User: Which surface of the target does this 65-residue minibinder cover? The target is a Nitrosopumilus output domain-containing protein.

Target sequence: MSESYDEYRELVAVAVEHALLVMGKLEFHKIQSVLHERYGITTANSLDNPEYLKNILRDYFGNSYQDILDTIYQVIDDKKDVKVIKDFLYVMGT

Starting binder: MKPIEFFTREELLRIMDEAADQQEAYLRENGIPPEETIHNPELRAFFANMRELLLEEAAREKAAQ

Folding the sequences together gives this model.
């Protein structure tokens, strides 16, 4: 039984927001600010705009980007095979 | 049970924000620069464990209501 797109968007948003808060509150708010200023979005829209999110996170975190991805993978866990989430993760990992 | 299956998003963000406050307090109390977490995977793992304990505690409190 599949879940709605909105449920997947919420899962991905939580995963991204958690991974950023692991880095720190300053990092969380900085990424929100850059997403808003550059693209008019927030981390809540992460599923919809993986390329924008990837570019900002790679630029800001550099070599630590992989650790952010690992946290996102951990939170998403058994939903990683859902088509829309799998596509999101592919973009984030390439 | 995974946190996302037990908590709403709002509850999770509140708990994660509380954990971030504890992280900041730990860094301050130990004289660790705030940005060190970005570069130090062992420190991130330490804070991940702290988050796990907070989530377990919140889950027990919610289940007891």
């Amino acid at each position: 039984m599949s879940e709605s797109y909105d449920e997947y968007r919420e899962l991905v948003a939580v995963a991204v927001e958690h991974a950023l808060l692991v880095m720190g509150k300053l990092e969380f708010h900085k990424i929100q600010s850059v997403l808003h200023e550059r693209y008019g979005i927030t981390t809540a829209n992460s599923l919809d705009n993986p390329e924008y999110l990837k570019n900002i996170l790679r630029d800001y975190f550099g070599n630590s980007y992989q650790d952010i991805l690992d946290t996102i993978y951990q939170v998403i866990d058994d939903k990683k095979d859902v088509k829309v989430i799998k596509d999101f993760l592919y973009v984030m990992g390439t | 049970m995974k946190p996302i299956e037990f908590f709403t998003r709002e509850e999770l963000l509140r708990i994660m924000d509380e954990a971030a406050d504890q992280q900041e307090a730990y860094l301050r109390e130990n004289g660790i620069p705030p940005e060190e977490t970005i570069h130090n995977p062992e420190l991130r793992a330490f804070f991940a464990n702290m988050r796990e304990l907070l989530l377990e505690e919140a889950a027990r409190e919610k289940a007891a209501q």

Advisor: It covers a mostly helical face. Target L11, V14, L21, V22 and M23 offer nonpolar surface around H18, bordered by charged residues such as E17, K25, E27, D67 and D77. The binder meets it with three helices and an N-terminal loop. All structures and binding changes here are computer predictions, and none is measured.

User: With the starting binder as the baseline, what does R51H do?

Advisor: Predicted affinity is much higher. In binder helix 3, R51 hydrogen-bonds to the backbone of target L21 and touches V22. Histidine gives up that bond but rests against target H18, L21 and V22, while binder M16 gains contact with L21 and A48 with V22. A compact ring seems to suit this patch better than a long, charged chain. This becomes the baseline.

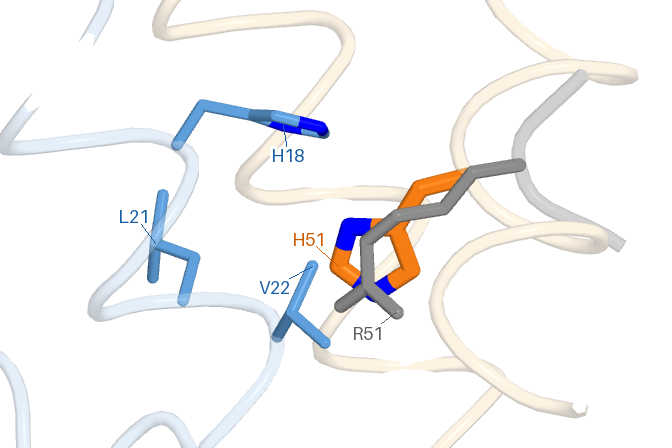
R51H beside target H18, L21 and V22, with the old side chain gray, the new one orange and target residues blue. Each close-up shows one of several predicted models, with close polar atoms joined by dashes; the description keeps to bonds found in a majority of the models.

User: What about M16W+I38Y?

Advisor: The pair lowers predicted affinity. In helix 1, tryptophan keeps methionine's contact with target H18 but trades L21 for V14. In helix 2, tyrosine retains isoleucine's contacts with target E27 and S64 and adds a hydrogen bond to E27. Either large ring may fit awkwardly.

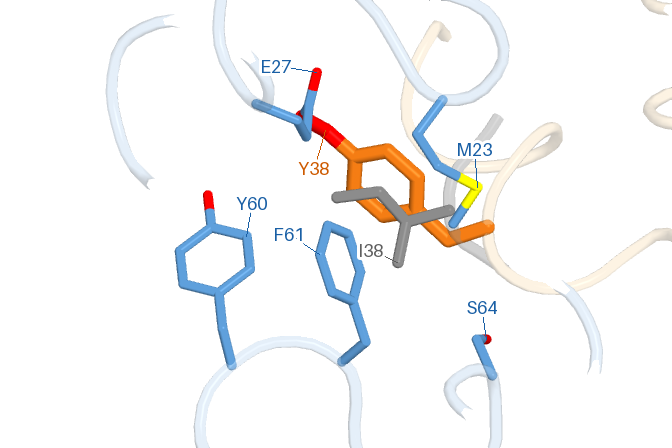
I38Y with target M23, E27, Y60, F61 and S64.

User: How does L13F+D17A+E24K fare?

Advisor: Predicted affinity is far lower, and the binder has no reliable placement. In the baseline's helix 1, L13 lies against target E17, D17 forms a salt bridge with target K25, and E24 touches that same lysine. Removing both acids and adding a positive charge nearby could be costly, though the phenylalanine may contribute too.

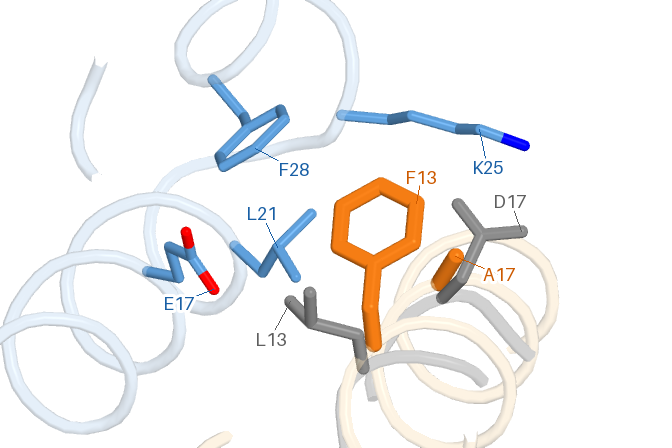
L13F and D17A near target E17, L21, K25 and F28.

User: And E5R+E24K+F47E+L55K?

Advisor: These give much lower predicted affinity, with no dependable pose. Arginine replaces a loop glutamate unfavorably close to target D78, but lysine again replaces the acid beside target K25. In helix 3, F47 and L55 only graze target V22 and H18, so charging them may harm the binder's own packing.

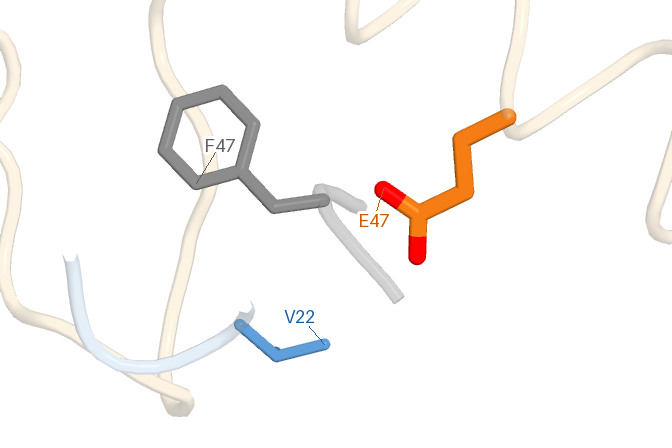
F47E near target V22, with the mutant overlaid on the baseline's pose.

User: What happens with L12A+M16R?

Advisor: Predicted affinity is lower. Both sit in helix 1. Alanine hardly reaches target V14, which leucine covers, and arginine hydrogen-bonds to target H18 but loses methionine's contact with L21. The reduced cover over V14 may matter, although neither change is tested alone.

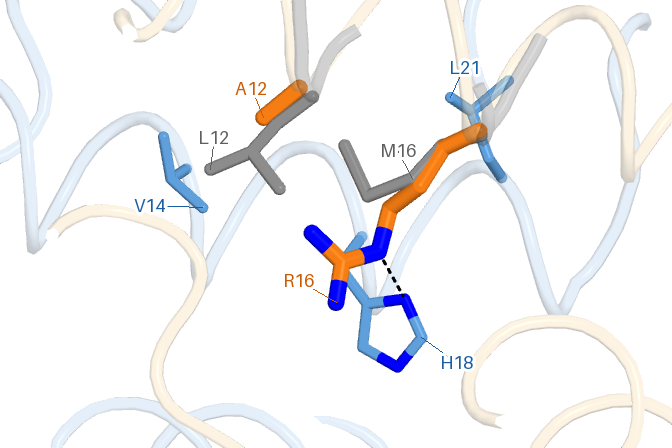
M16R and L12A beside target V14, H18 and L21.

User: What does F47V+A48V+H51F do?

Advisor: This helix 3 mutant has lower predicted affinity. Both valines touch target V22, and phenylalanine meets H18, L21 and V22 just as histidine does. Binder T37 loses target M23, but the contacts offer little explanation. Extra hydrophobicity alone does not appear to be enough.

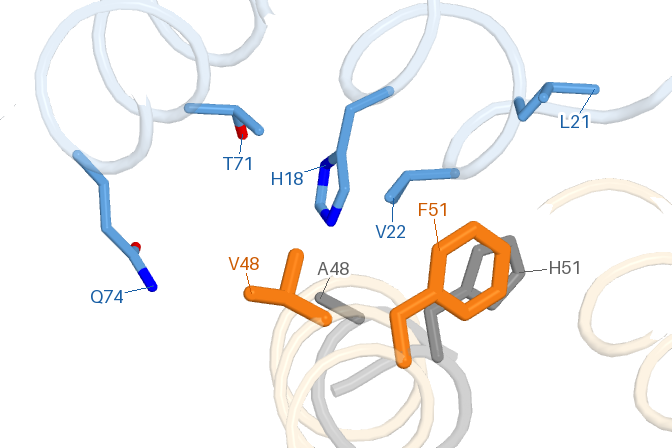
H51F and A48V with target H18, L21, V22, T71 and Q74.

User: How about R9D+L13I?

Advisor: Predicted affinity falls sharply. In helix 1, R9 stretches across target E10, A13 and V14 and forms a salt bridge with E17. Aspartate loses all that and puts a negative charge near target E10, while isoleucine loses L13's contact with E17. Repulsion from this acidic patch is a plausible contributor.

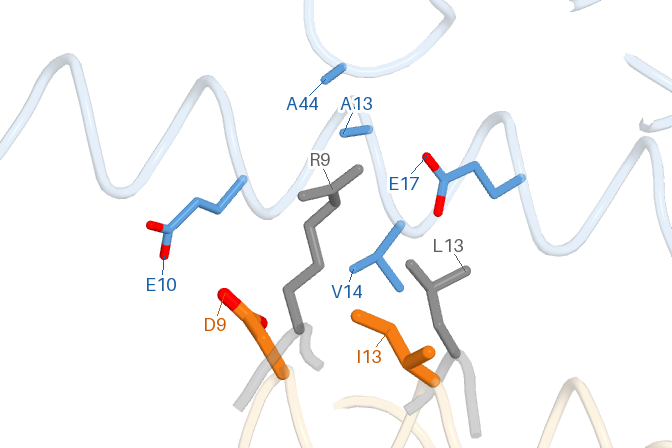
R9D and L13I near target E10, A13, V14, E17 and A44.

User: What is the result of I38Q+L55N?

Advisor: Much lower predicted affinity. Glutamine keeps isoleucine's contacts, reaches target M23 and hydrogen-bonds to E27, although binder T37 loses M23. Asparagine gives up L55's faint touch on target H18. Such modest shifts hardly explain the drop, so the leucine may be supporting the binder's fold.

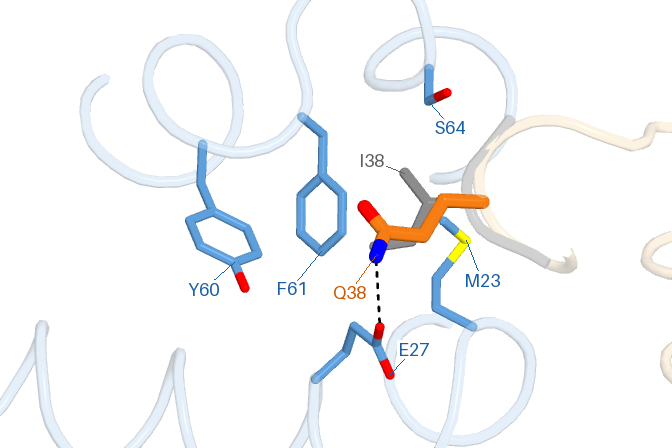
I38Q among target M23, E27, Y60, F61 and S64.

User: What about I4P?

Advisor: Predicted affinity is far lower, and the complex is left uncertain. From the N-terminal loop, I4 lies on target L11 and V14. Proline has less reach and restricts the backbone, which may keep the loop from settling on that nonpolar spot.

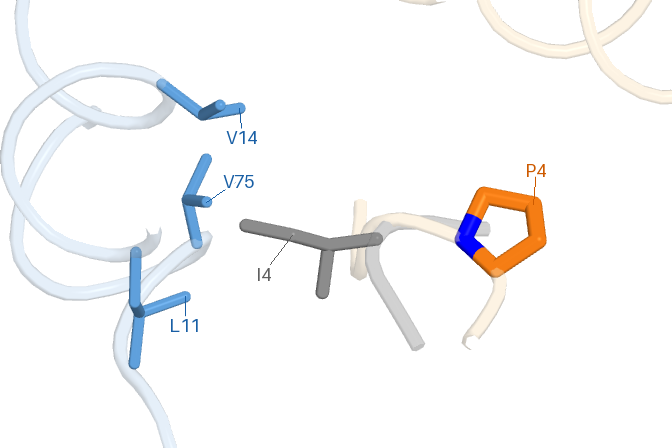
I4P beside target L11, V14 and V75.

User: And Q23I?

Advisor: It lowers predicted affinity greatly, leaving no trustworthy pose. Q23, in helix 1, hydrogen-bonds to the backbone of target V22. Isoleucine's side chain cannot do so, which suggests that this bond helps position the binder.

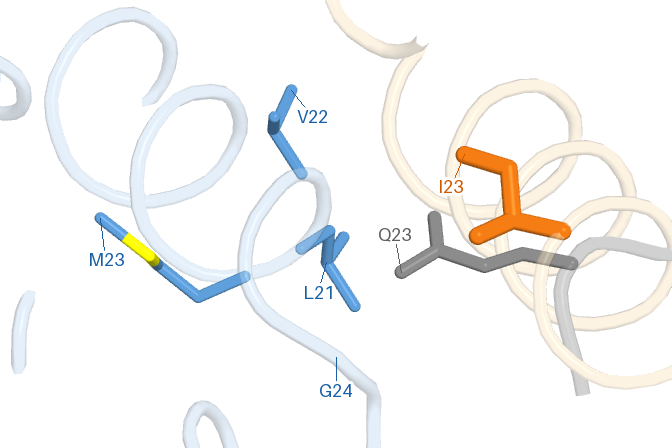
Q23I next to target L21, V22, M23 and G24.

User: How does R9Y+T37S+L55T come out?

Advisor: Predicted affinity is again much lower, without a settled binding position. Tyrosine lacks R9's charge for pairing with target E17. Serine removes a methyl group from T37, which touches target M23 from helix 2, and threonine shortens L55 near target H18. Their separate costs are unknown.

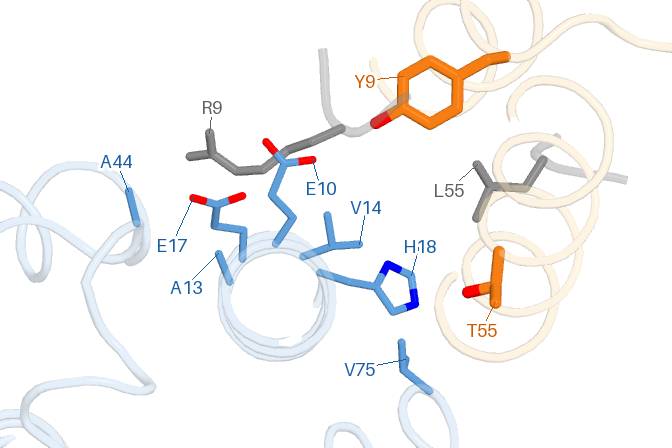
R9Y and L55T overlaid on the baseline's pose, with target E10, A13, V14, E17, H18, A44 and V75.

User: What does I4L+R9K+Q23D do?

Advisor: Predicted affinity drops a long way, and no convincing pose emerges. Leucine reshapes the side chain facing target L11 and V14, and lysine keeps the charge near E17 without arginine's broad tip. Aspartate is shorter than Q23 and normally cannot donate a hydrogen bond to target V22's backbone, a likely liability.

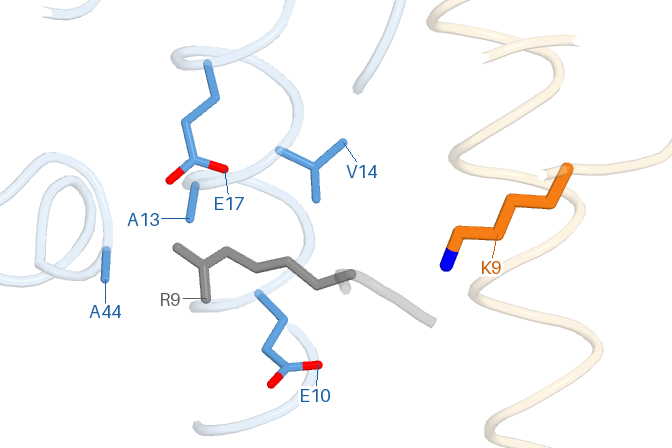
R9K overlaid on the baseline's pose, near target E10, A13, V14, E17 and A44.

User: What happens with I4V+F6L+A48N?

Advisor: Predicted affinity is higher. In the loop, valine keeps target L11 but loses V14, and position 6 has no lasting target contact with either side chain. In helix 3, asparagine exchanges alanine's contact with target V22 for a hydrogen bond to H18. That bond could explain the gain, but it is not isolated. All three changes enter the baseline.

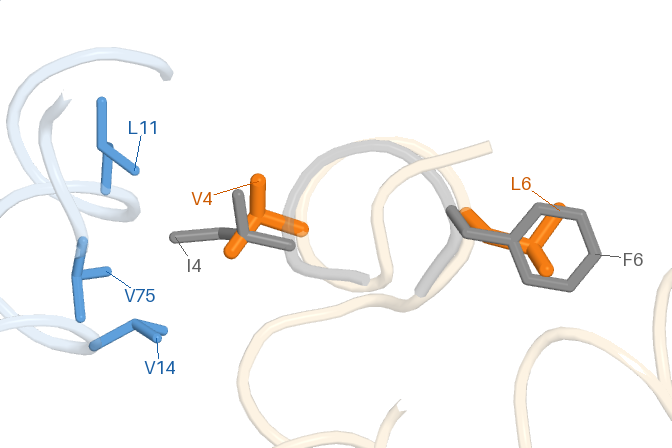
I4V and F6L with target L11, V14 and V75.

User: What about M16N?

Advisor: Predicted affinity is much lower. Asparagine still touches target H18 and L21, as methionine does, and adds a hydrogen bond to H18. The contacts do not account for this loss.

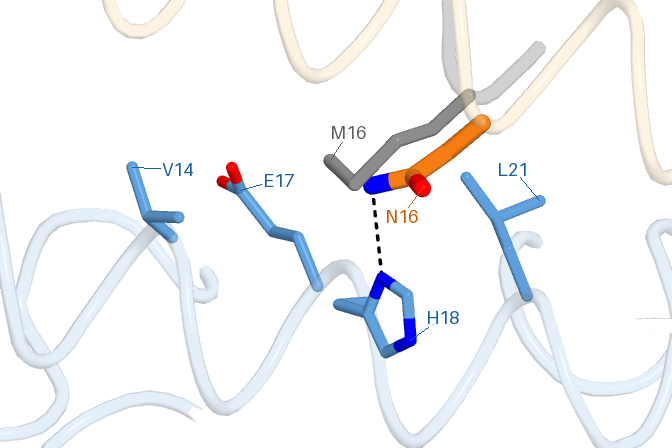
M16N beside target V14, E17, H18 and L21.

User: How does K2A+R9P fare?

Advisor: Its predicted affinity is far lower, with the binder's placement unresolved. Alanine removes the salt bridges from K2, in the loop, to target D77 and D78. Proline removes R9's bridge to target E17 and could distort helix 1. Both take positive charge away from acidic parts of the target.

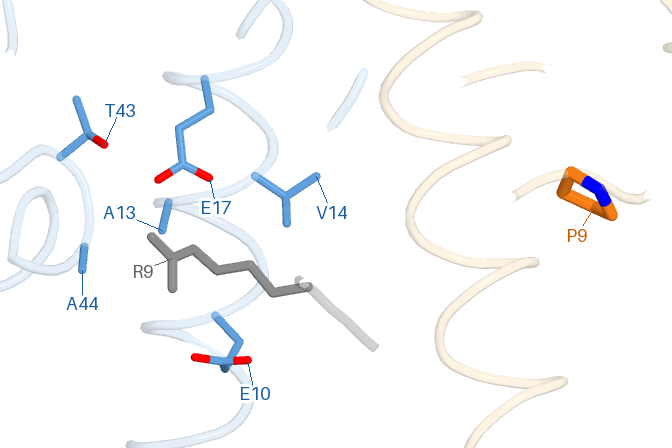
R9P overlaid on the baseline's pose, with target E10, A13, V14, E17, T43 and A44.

User: And L12M+D17S+E24F+R44K?

Advisor: Together they lower predicted affinity a great deal. Methionine preserves L12's contact with target V14. Serine loses the salt bridge to target K25, and phenylalanine loses E24's contact with it. In helix 3, lysine keeps R44's salt bridge to target D67 but no longer packs against M23 or D67. Thinner contact at both sites may be responsible.

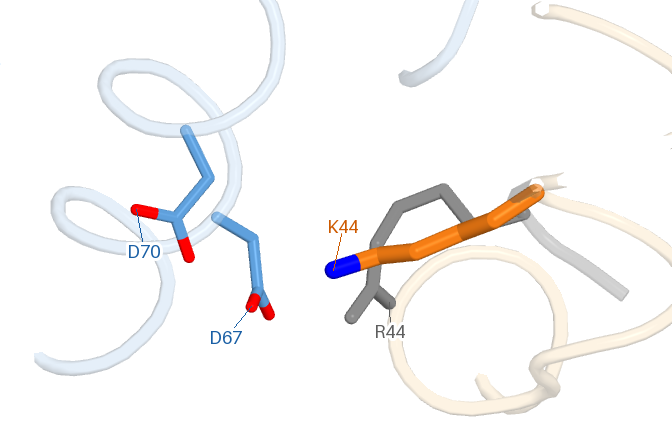
R44K near target D67 and D70, with the baseline binder overlaid on the mutant's pose.

User: What does R9N+L13I+I38T do?

Advisor: Predicted affinity is much lower, and no pose is reliable. Asparagine cannot replace R9's salt bridge to target E17. Isoleucine alters the shape of L13, which now touches target E17 and F28, and threonine shrinks I38 beside target E27 and F61. Losing the arginine is a recurring suspect.

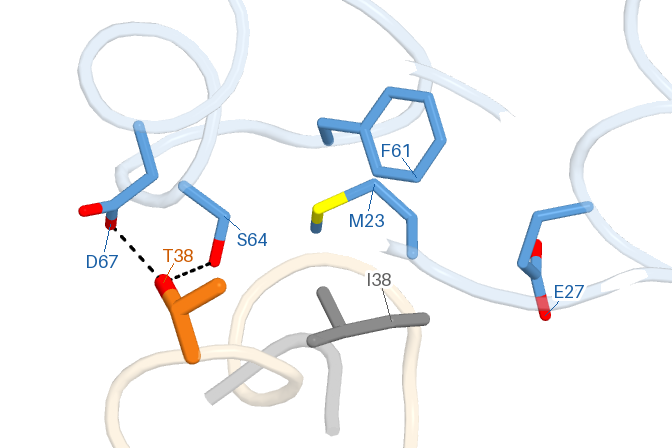
I38T with target M23, E27, F61, S64 and D67.

User: What about M16N+I38T?

Advisor: This pair raises predicted affinity. N16 touches target H18 but not L21. T38 trades target F61 for M23, keeping the contact with E27 and the backbone hydrogen bond to S64, and binder N48 gains target V22. Since M16N alone is strongly unfavorable, I38T makes the difference in this background, perhaps because a small, partly polar side chain fits between target M23 and E27. Both changes join the baseline.

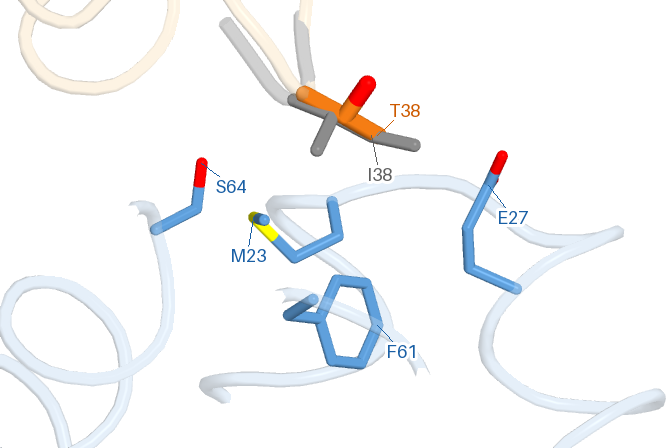
I38T beside target M23, E27, F61 and S64.

User: How does D17M+N40D+R44Y+E52V come out?

Advisor: Predicted affinity is higher. Methionine exchanges the salt bridge to target K25 for packing on L21, K25 and F28. Tyrosine gives up the bridge to target D67, but lies against V22, M23, D67 and T71 and hydrogen-bonds to T71 and the backbone of A19. Loop position 40 stays clear of the target, while valine in helix 3 loses E52's hydrogen bond to target Q74. Broader packing plausibly outweighs the lost polar bonds, though no single change can take the credit. All four are kept.

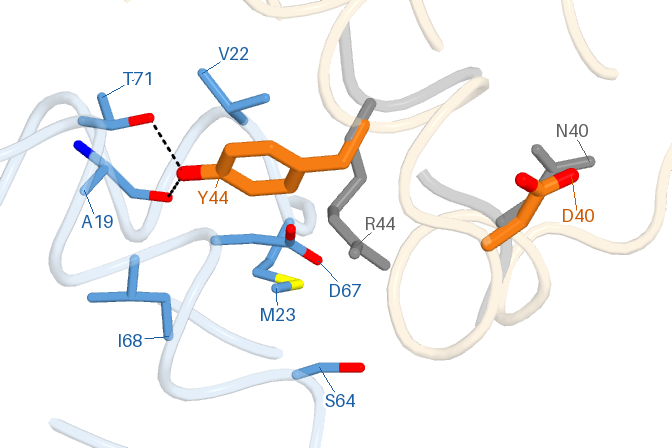
R44Y and N40D with target A19, V22, M23, S64, D67, I68 and T71.

User: Which design is best overall?

Advisor: That latest mutant, which carries I4V+F6L+M16N+D17M+I38T+N40D+R44Y+A48N+R51H+E52V. Its modelled interface is confident, and its predicted affinity is much higher than the starting binder's.

Final binder: MKPVELFTREELLRINMEAADQQEAYLRENGIPPEETTHDPELYAFFNNMHVLLLEEAAREKAAQ

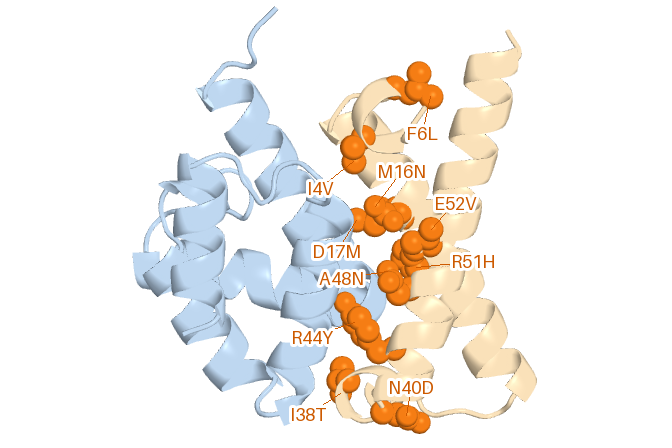
The whole final complex, with the target pale blue, the binder pale orange and side chains that differ from the start as orange spheres.

User: So what does this target want from a binder?

Advisor: The predictions favor close packing around target H18, L21, V22 and M23, secured by well-placed polar groups. The clearest support is for a compact histidine at binder position 51 and a glutamine at 23 that bonds to the target backbone. Combined changes also favor methionine at 17 over target L21, K25 and F28, a small threonine at 38 paired with asparagine at 16, tyrosine at 44 reaching target A19 and T71, and asparagine at 48 bonding to target H18 and Q74.

Around that center, the favored design keeps binder R9 against target E17, K2 against D77 and D78, and D21 against K25. Aliphatic side chains at binder positions 4, 12 and 13 cover target L11, V14 and F28.

The predictions argue against proline at 4 and isoleucine at 23. Every mutant replacing binder R9, L13, E24 or L55 also fares much worse, though always with other changes present. An added hydrogen bond does not guarantee higher predicted affinity, and a change that hurts alone can be part of a better combination.